# Substitutions in a minibinder against glutamyl-tRNA amidotransferase

The target was glutamyl-tRNA amidotransferase from the Cyanobacteriota/Melainabacteria group, possibly a single domain of it.

Target sequence: MFNKINEELKKAMKEKNELRLSTLRMLKSKILYVNARGELPEAEITKIIIKYSKELKESIEEFKKVERTAEVARHEQELKIVAEFLPPELSADEVKKIVAQTIKETGAASIKEMGKVMKEISGKHAGVDGKLVSQLVREALQ

Starting binder sequence: SEEEEAKDMLAWQQRKLGGAEAELAAGGLSRIEERELESDKREYQGFVRIFKREVREARAAAAQ

A model of the two together, with the target as the first chain:
Amino acid sequence: MFNKINEELKKAMKEKNELRLSTLRMLKSKILYVNARGELPEAEITKIIIKYSKELKESIEEFKKVERTAEVARHEQELKIVAEFLPPELSADEVKKIVAQTIKETGAASIKEMGKVMKEISGKHAGVDGKLVSQLVREALQ
Amino acid sequence: SEEEEAKDMLAWQQRKLGGAEAELAAGGLSRIEERELESDKREYQGFVRIFKREVREARAAAAQ
């Protein structure tokens, strides 16, 4: 993964793709901040990438609140670039199965326990669509 | 080289930090925008420290 990021960074420099270059530089910085050589297990690098994608999603929602549409668009493009290094997204059917299984495992019986279910899902399945998960959990606990 | 790559990353991070500082100093930001930029500034400060160390270590390694 780290070698792939470095290769894509060099490619972005040659193509003069400023947004891609800026995004990959930030991603590399976050990895090197944890380990100066980027010598991390693949799973740890993936966690860093997932965390960055979550930060971008949060910033997008915050900038929408203040109607900074240019910032939203830029962050959405950055999120697409970061997503190139993430595991494939789960389908709606796969998320439904995860929600049902988690409710069963936690013993949640009512919407009052939604936070418990949400915490368990986010801890095991980084990068799932939180809006979809929230909707499905709410529906299941009604 | 390793030193040149570290210097390039340091320079880029210093530009990001300087830009965040200038924007905060200019004012006119909403509360949300200011909070996001302050968070960015803190992160860039950390990265600047890391890459300064990387440049120093790369120089020391080359001198051996």
């Amino acid at each position: 993964m780290f070698n792939k990021i470095n290769e894509e960074l060099k490619k972005a420099m040659k193509e003069k793709n400023e947004l891609r270059l800026s995004t990959l530089r930030m991603l590399k910085s976050k990895i090197l901040y944890v380990n100066a050589r980027g010598e991390l297990p693949e799973a740890e690098i993936t966690k860093i990438i997932i965390k960055y994608s979550k930060e971008l999603k949060e910033s997008i929602e915050e900038f929408k609140k203040v109607e900074r549409t240019a910032e939203v668009a830029r962050h959405e493009q950055e999120l697409k670039i970061v997503a190139e290094f993430l595991p494939p997204e789960l389908s709606a059917d796969e998320v439904k199965k995860i929600v049902a299984q988690t409710i069963k495992e936690t013993g949640a019986a009512s919407i009052k326990e939604m936070g418990k279910v949400m915490k368990e899902i986010s801890g095991k399945h980084a990068g799932v669509d939180g809006k979809l998960v929230s909707q499905l959990v709410r529906e299941a606990l009604q | 080289s390793e030193e040149e790559e570290a210097k390039d990353m340091l320079a880029w991070q210093q530009r990001k930090l300087g830009g965040a500082e200038a924007e905060l100093a200019a004012g006119g930001l909403s509360r949300i925008e200011e909070r996001e930029l302050e968070s960015d500034k803190r992160e860039y400060q950390g990265f600047v420290r890391i890459f300064k160390r990387e440049v120093r270590e790369a120089r020391a390694a080359a001198a051996q």

All structures and binding outcomes here were computed, not measured.

## 1. E33D

E33D, in the binder's second helix, left computed binding about level with the starting design. Glutamate had rested against target R68 and formed a salt bridge with it. The shorter aspartate kept only the bridge, suggesting that the packing added little. The starting design was retained.

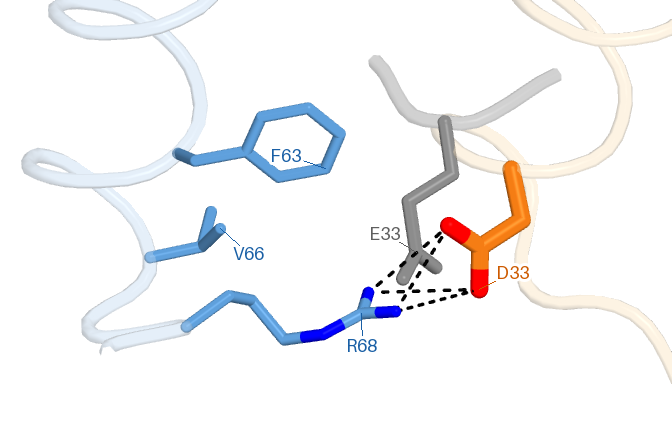
E33D, with the old side chain in gray, the new one in orange and target F63, V66 and R68 in blue. Dashes in these pictures mark polar contacts in a single prediction; the text follows the consensus of the predictions, so the two can differ.

## 2. I50L

I50L, also in helix 2, was predicted to improve binding. Isoleucine had touched target Y33, whereas leucine reached both Y33 and L32. Branching farther from the backbone probably let it cover this hydrophobic patch more fully. This became the best design so far.

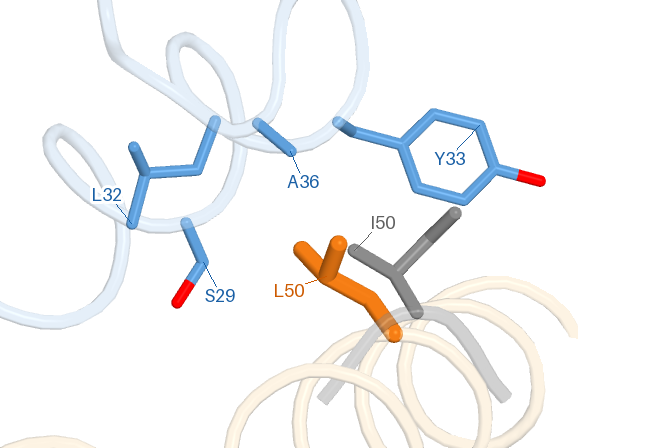
I50L beside target S29, L32, Y33 and A36.

## 3. L50A

With L50A, computed binding went down. Alanine still met target Y33 but no longer reached L32, and a new contact between binder M9 and target S29 did not make up the difference. This supported the value of reaching L32, and leucine stayed.

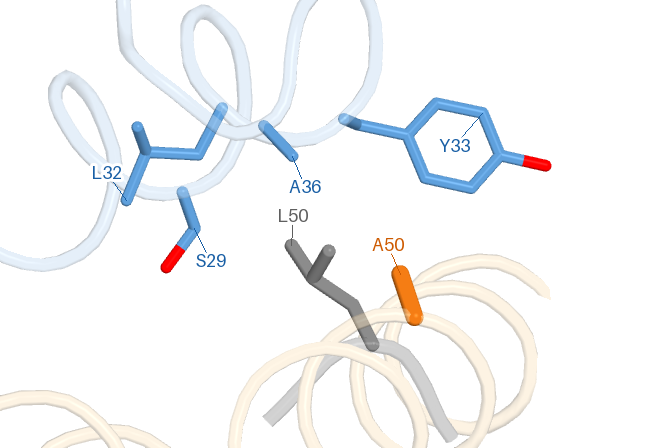
L50A with target S29, L32, Y33 and A36.

## 4. M9Q

M9Q, in helix 1, brought a large predicted loss. Methionine had lain against target R25 and K28, while glutamine only grazed them and S29. The nonpolar stems of those basic residues apparently suited a hydrophobic partner better than an amide of similar size. M9 was kept.

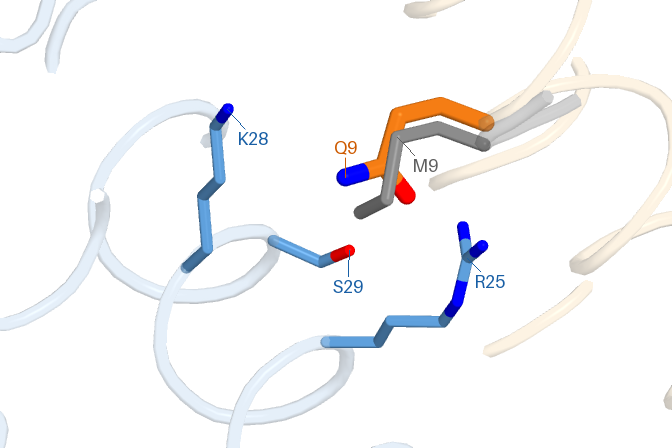
M9Q near target R25, K28 and S29.

## 5. F47S and E54G

Together, F47S and E54G were predicted to weaken binding greatly. In helix 2, F47 had nestled among target M26, S29, K30 and Y33, and E54 had paired with target R37. The altered binder could not be placed reliably. Losing the ring, losing the salt bridge or loosening the helix with glycine could each have contributed. Neither substitution was kept.

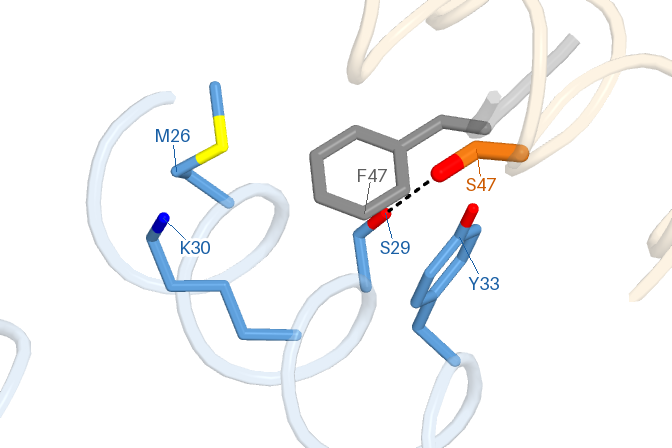
F47S among target M26, S29, K30 and Y33.

## 6. I32K

Computed binding fell sharply with I32K, which was discarded. Near the start of helix 2, isoleucine had contacted target E62, K65 and V66. The lysine design had no dependable bound arrangement, so repulsion from target K65, despite the nearby acidic E62, remained only a possible explanation.

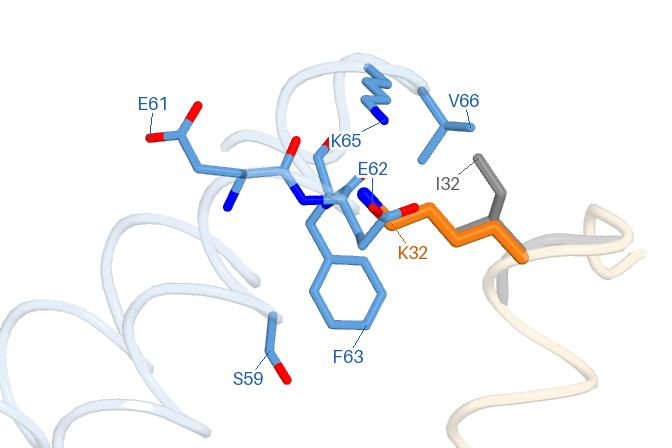
I32K laid onto the earlier design's pose, with target E62, F63, K65 and V66.

## 7. F47A and L50F

Combining F47A with L50F was predicted to impair binding severely. F47 and L50 had together covered target M26, S29, K30, L32 and Y33, and the new design's position was uncertain. A ring at position 50 apparently could not stand in for the one at 47, though it may also have caused crowding of its own. Both substitutions were dropped.

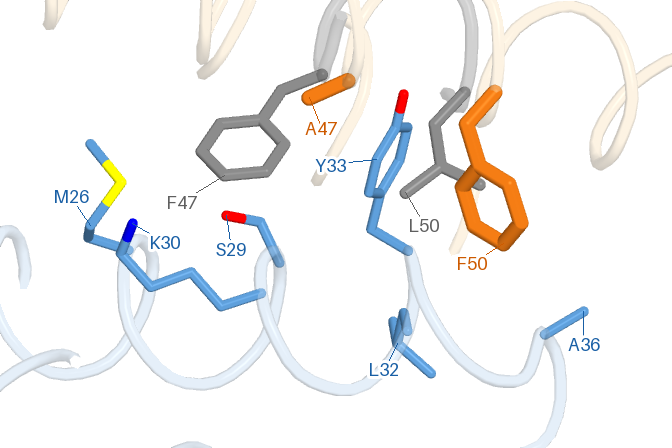
F47A and L50F with target M26, S29, K30, L32, Y33 and A36.

## 8. I32R

I32R produced a large predicted loss. No trustworthy complex emerged to show what replaced isoleucine's contacts with target E62, K65 and V66. The resemblance to I32K suggested that a long, positive side chain fitted poorly near target K65 and R68. I32 remained.

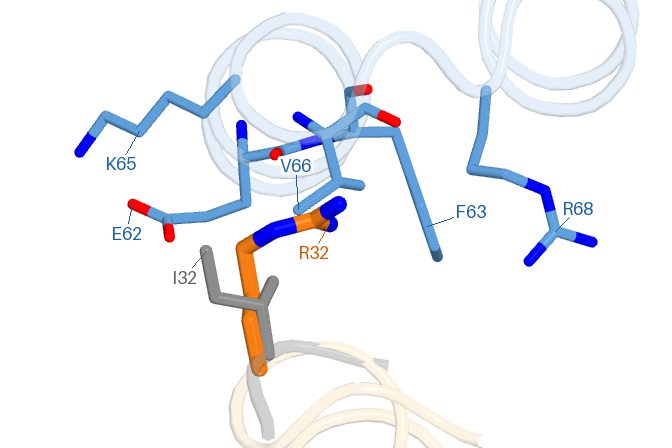
I32R laid onto the earlier design's pose, with target E62, K65, V66 and R68.

## 9. W12F

With W12F, in helix 1, computed binding went up substantially. Phenylalanine lay against target S22, R25 and M26, as tryptophan had. In addition, binder M9 now reached target S29, and binder K16 met target M26. The smaller ring may have let the helix settle more snugly. W12F joined I50L in the best design so far.

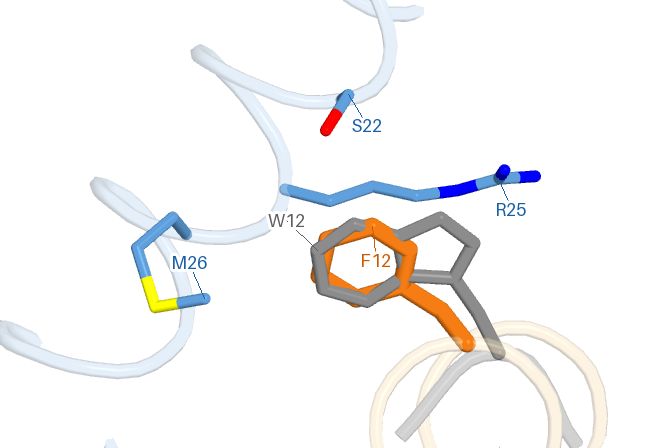
W12F against target S22, R25 and M26.

## 10. E5R and R35M

The pair E5R and R35M was predicted to weaken binding markedly. In helix 1, E5 had only brushed target K28, whereas R5 formed a salt bridge with target E18 and approached the like-charged R25. In helix 2, M35 gave up arginine's bridge to target E62 and found no lasting partner. The binder also sat differently on the target, so no single cause could be isolated. Neither substitution was carried forward.

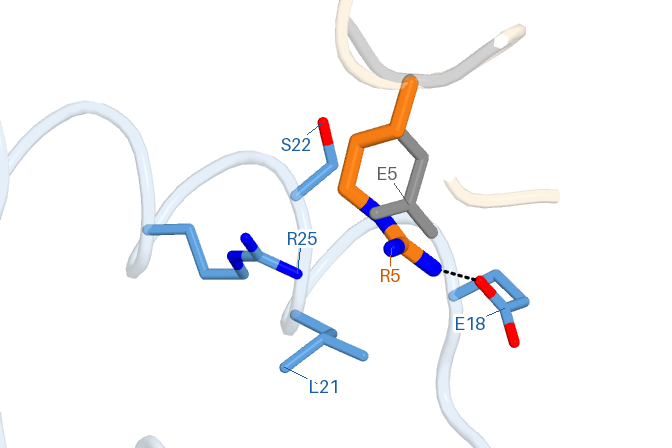
E5R with target E18, L21, S22 and R25, the old binder laid onto the new pose.

## 11. M9W and R15W

M9W and R15W, both in helix 1, sent computed binding far down and were set aside. M9 had fitted against target R25, K28 and S29, while R15 had held its positive charge close to target R25. The new binding geometry was unresolved. Tryptophan's bulk at position 9 may have outweighed any relief of repulsion, but neither substitution was tried alone.

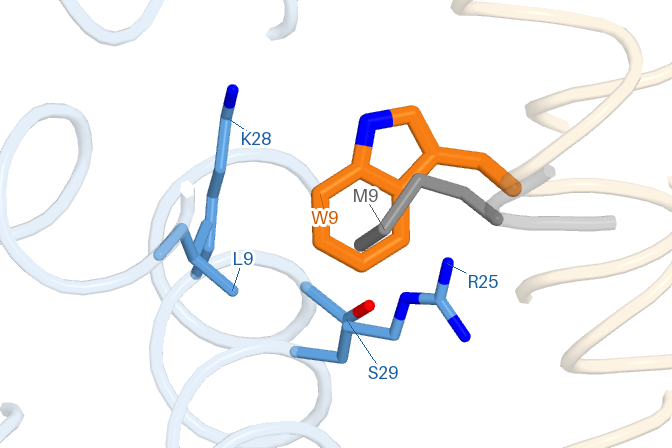
M9W near target L9, R25, K28 and S29.

## 12. Q13M and E43Q

Q13M with E43Q gave a predicted loss. In helix 1, position 13 traded a hydrogen bond to target S29 for contact with M26. In helix 2, Q43 reduced a salt bridge with target K30 to a hydrogen bond, while removing a negative charge near target E55. Binder M9 and K16 also lost touch with target S29 and M26, respectively. The original polar pairings seemed preferable, at least jointly, and were retained.

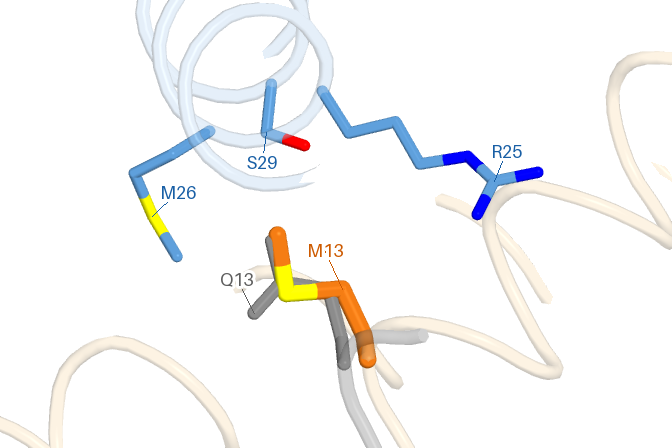
Q13M beside target R25, M26 and S29.

## 13. I32N

I32N made no appreciable difference to computed binding. Isoleucine's packing against target E62, K65 and V66 gave way to a glancing contact with E62, and binder E33 stopped resting against target R68. That tolerance suggested the losses with lysine and arginine had come from their charge or length rather than from missing hydrophobic contact. The best design so far kept I32.

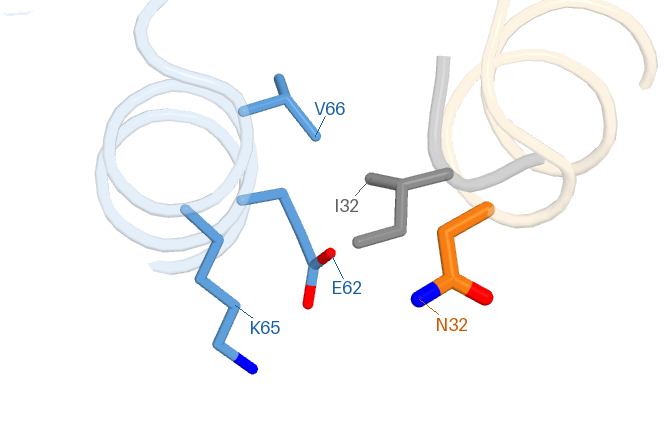
I32N with target E62, K65 and V66.

## 14. F51Y

Predicted binding held roughly steady with F51Y, in helix 2. Tyrosine preserved the ring's contacts with target S29 and L32 and added a hydrogen bond to S29, while binder M9 lost contact with that serine. These effects may have cancelled, or the new bond may merely have replaced one to water. F51 stayed.

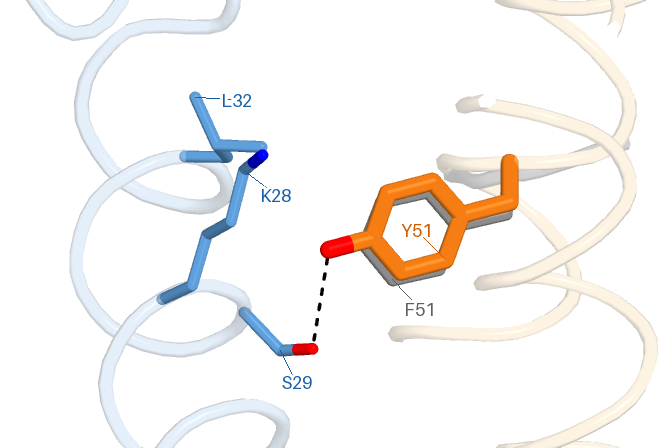
F51Y beside target K28, S29 and L32.

## 15. E23K and E36I

E23K and E36I together were predicted to strengthen binding. In helix 1, E23 had lacked a consistent partner, but K23 formed a salt bridge with target E71. In helix 2, I36 gave up a hydrogen bond to target S59, kept contact with F63 and added contact with E62. The new charge pair, the nonpolar packing or both could have explained the gain. Both substitutions were carried forward.

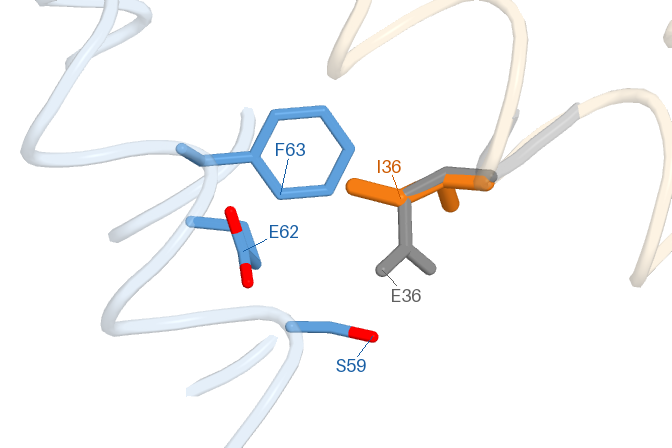
E36I against target S59, E62 and F63.

## 16. F12R and F51Y

F12R combined with F51Y caused a steep drop in computed binding. F12 had covered target S22, R25 and M26, and F51 had met target S29 and L32, but the new contacts could not be assigned with confidence. Because F51Y alone had been neutral in an earlier design, F12R was the likelier cause, replacing a hydrophobic ring with a positive charge beside target R25. Neither was kept.

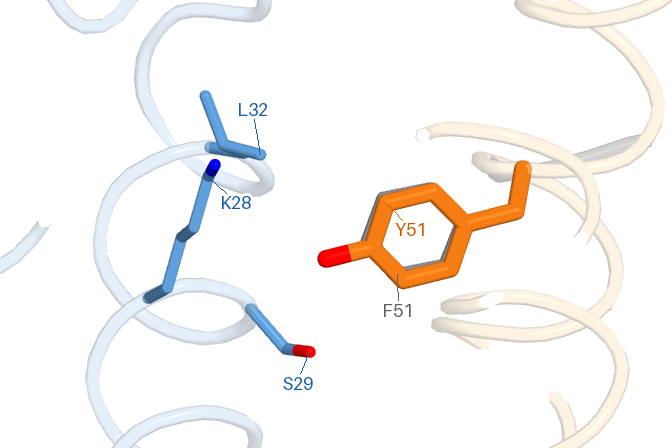
F51Y laid onto the earlier design's pose, with target K28, S29 and L32.

## The resulting design and what the target favored

Design 15 was the best overall. It carried W12F, E23K, E36I and I50L, had a confidently modelled interface and was predicted to bind far better than the start.

Final binder sequence: SEEEEAKDMLAFQQRKLGGAEAKLAAGGLSRIEERILESDKREYQGFVRLFKREVREARAAAAQ

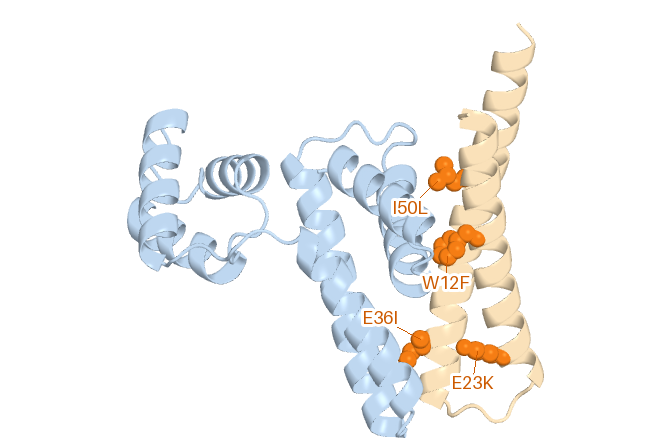
The final complex, with the target in pale blue, the binder in pale orange and side chains that differ from the start as orange spheres.

The predictions favored well-fitted hydrophobic side chains along the target helix from S22 to Y33. On the binder, that meant methionine at 9, phenylalanine rather than tryptophan at 12, and leucine at 50 to reach target L32. Position 51 accepted phenylalanine or tyrosine. F47 appeared central, although it was only replaced alongside other substitutions.

Around this core, the predictions favored binder Q13 and E43, paired with target S29 and K30. They also favored binder K23 opposite target E71, with binder I36 against target E62 and F63. The evidence in both cases came from double substitutions. Binder position 33 could face target R68 with either acidic residue, and position 32 tolerated isoleucine or asparagine.

The predictions disfavored glutamine at binder position 9, alanine at 50 and long, positive side chains at 32. With less certainty, they also argued against tryptophan at 9, arginine at 12, small residues at 47 and the combination of E5R with R35M.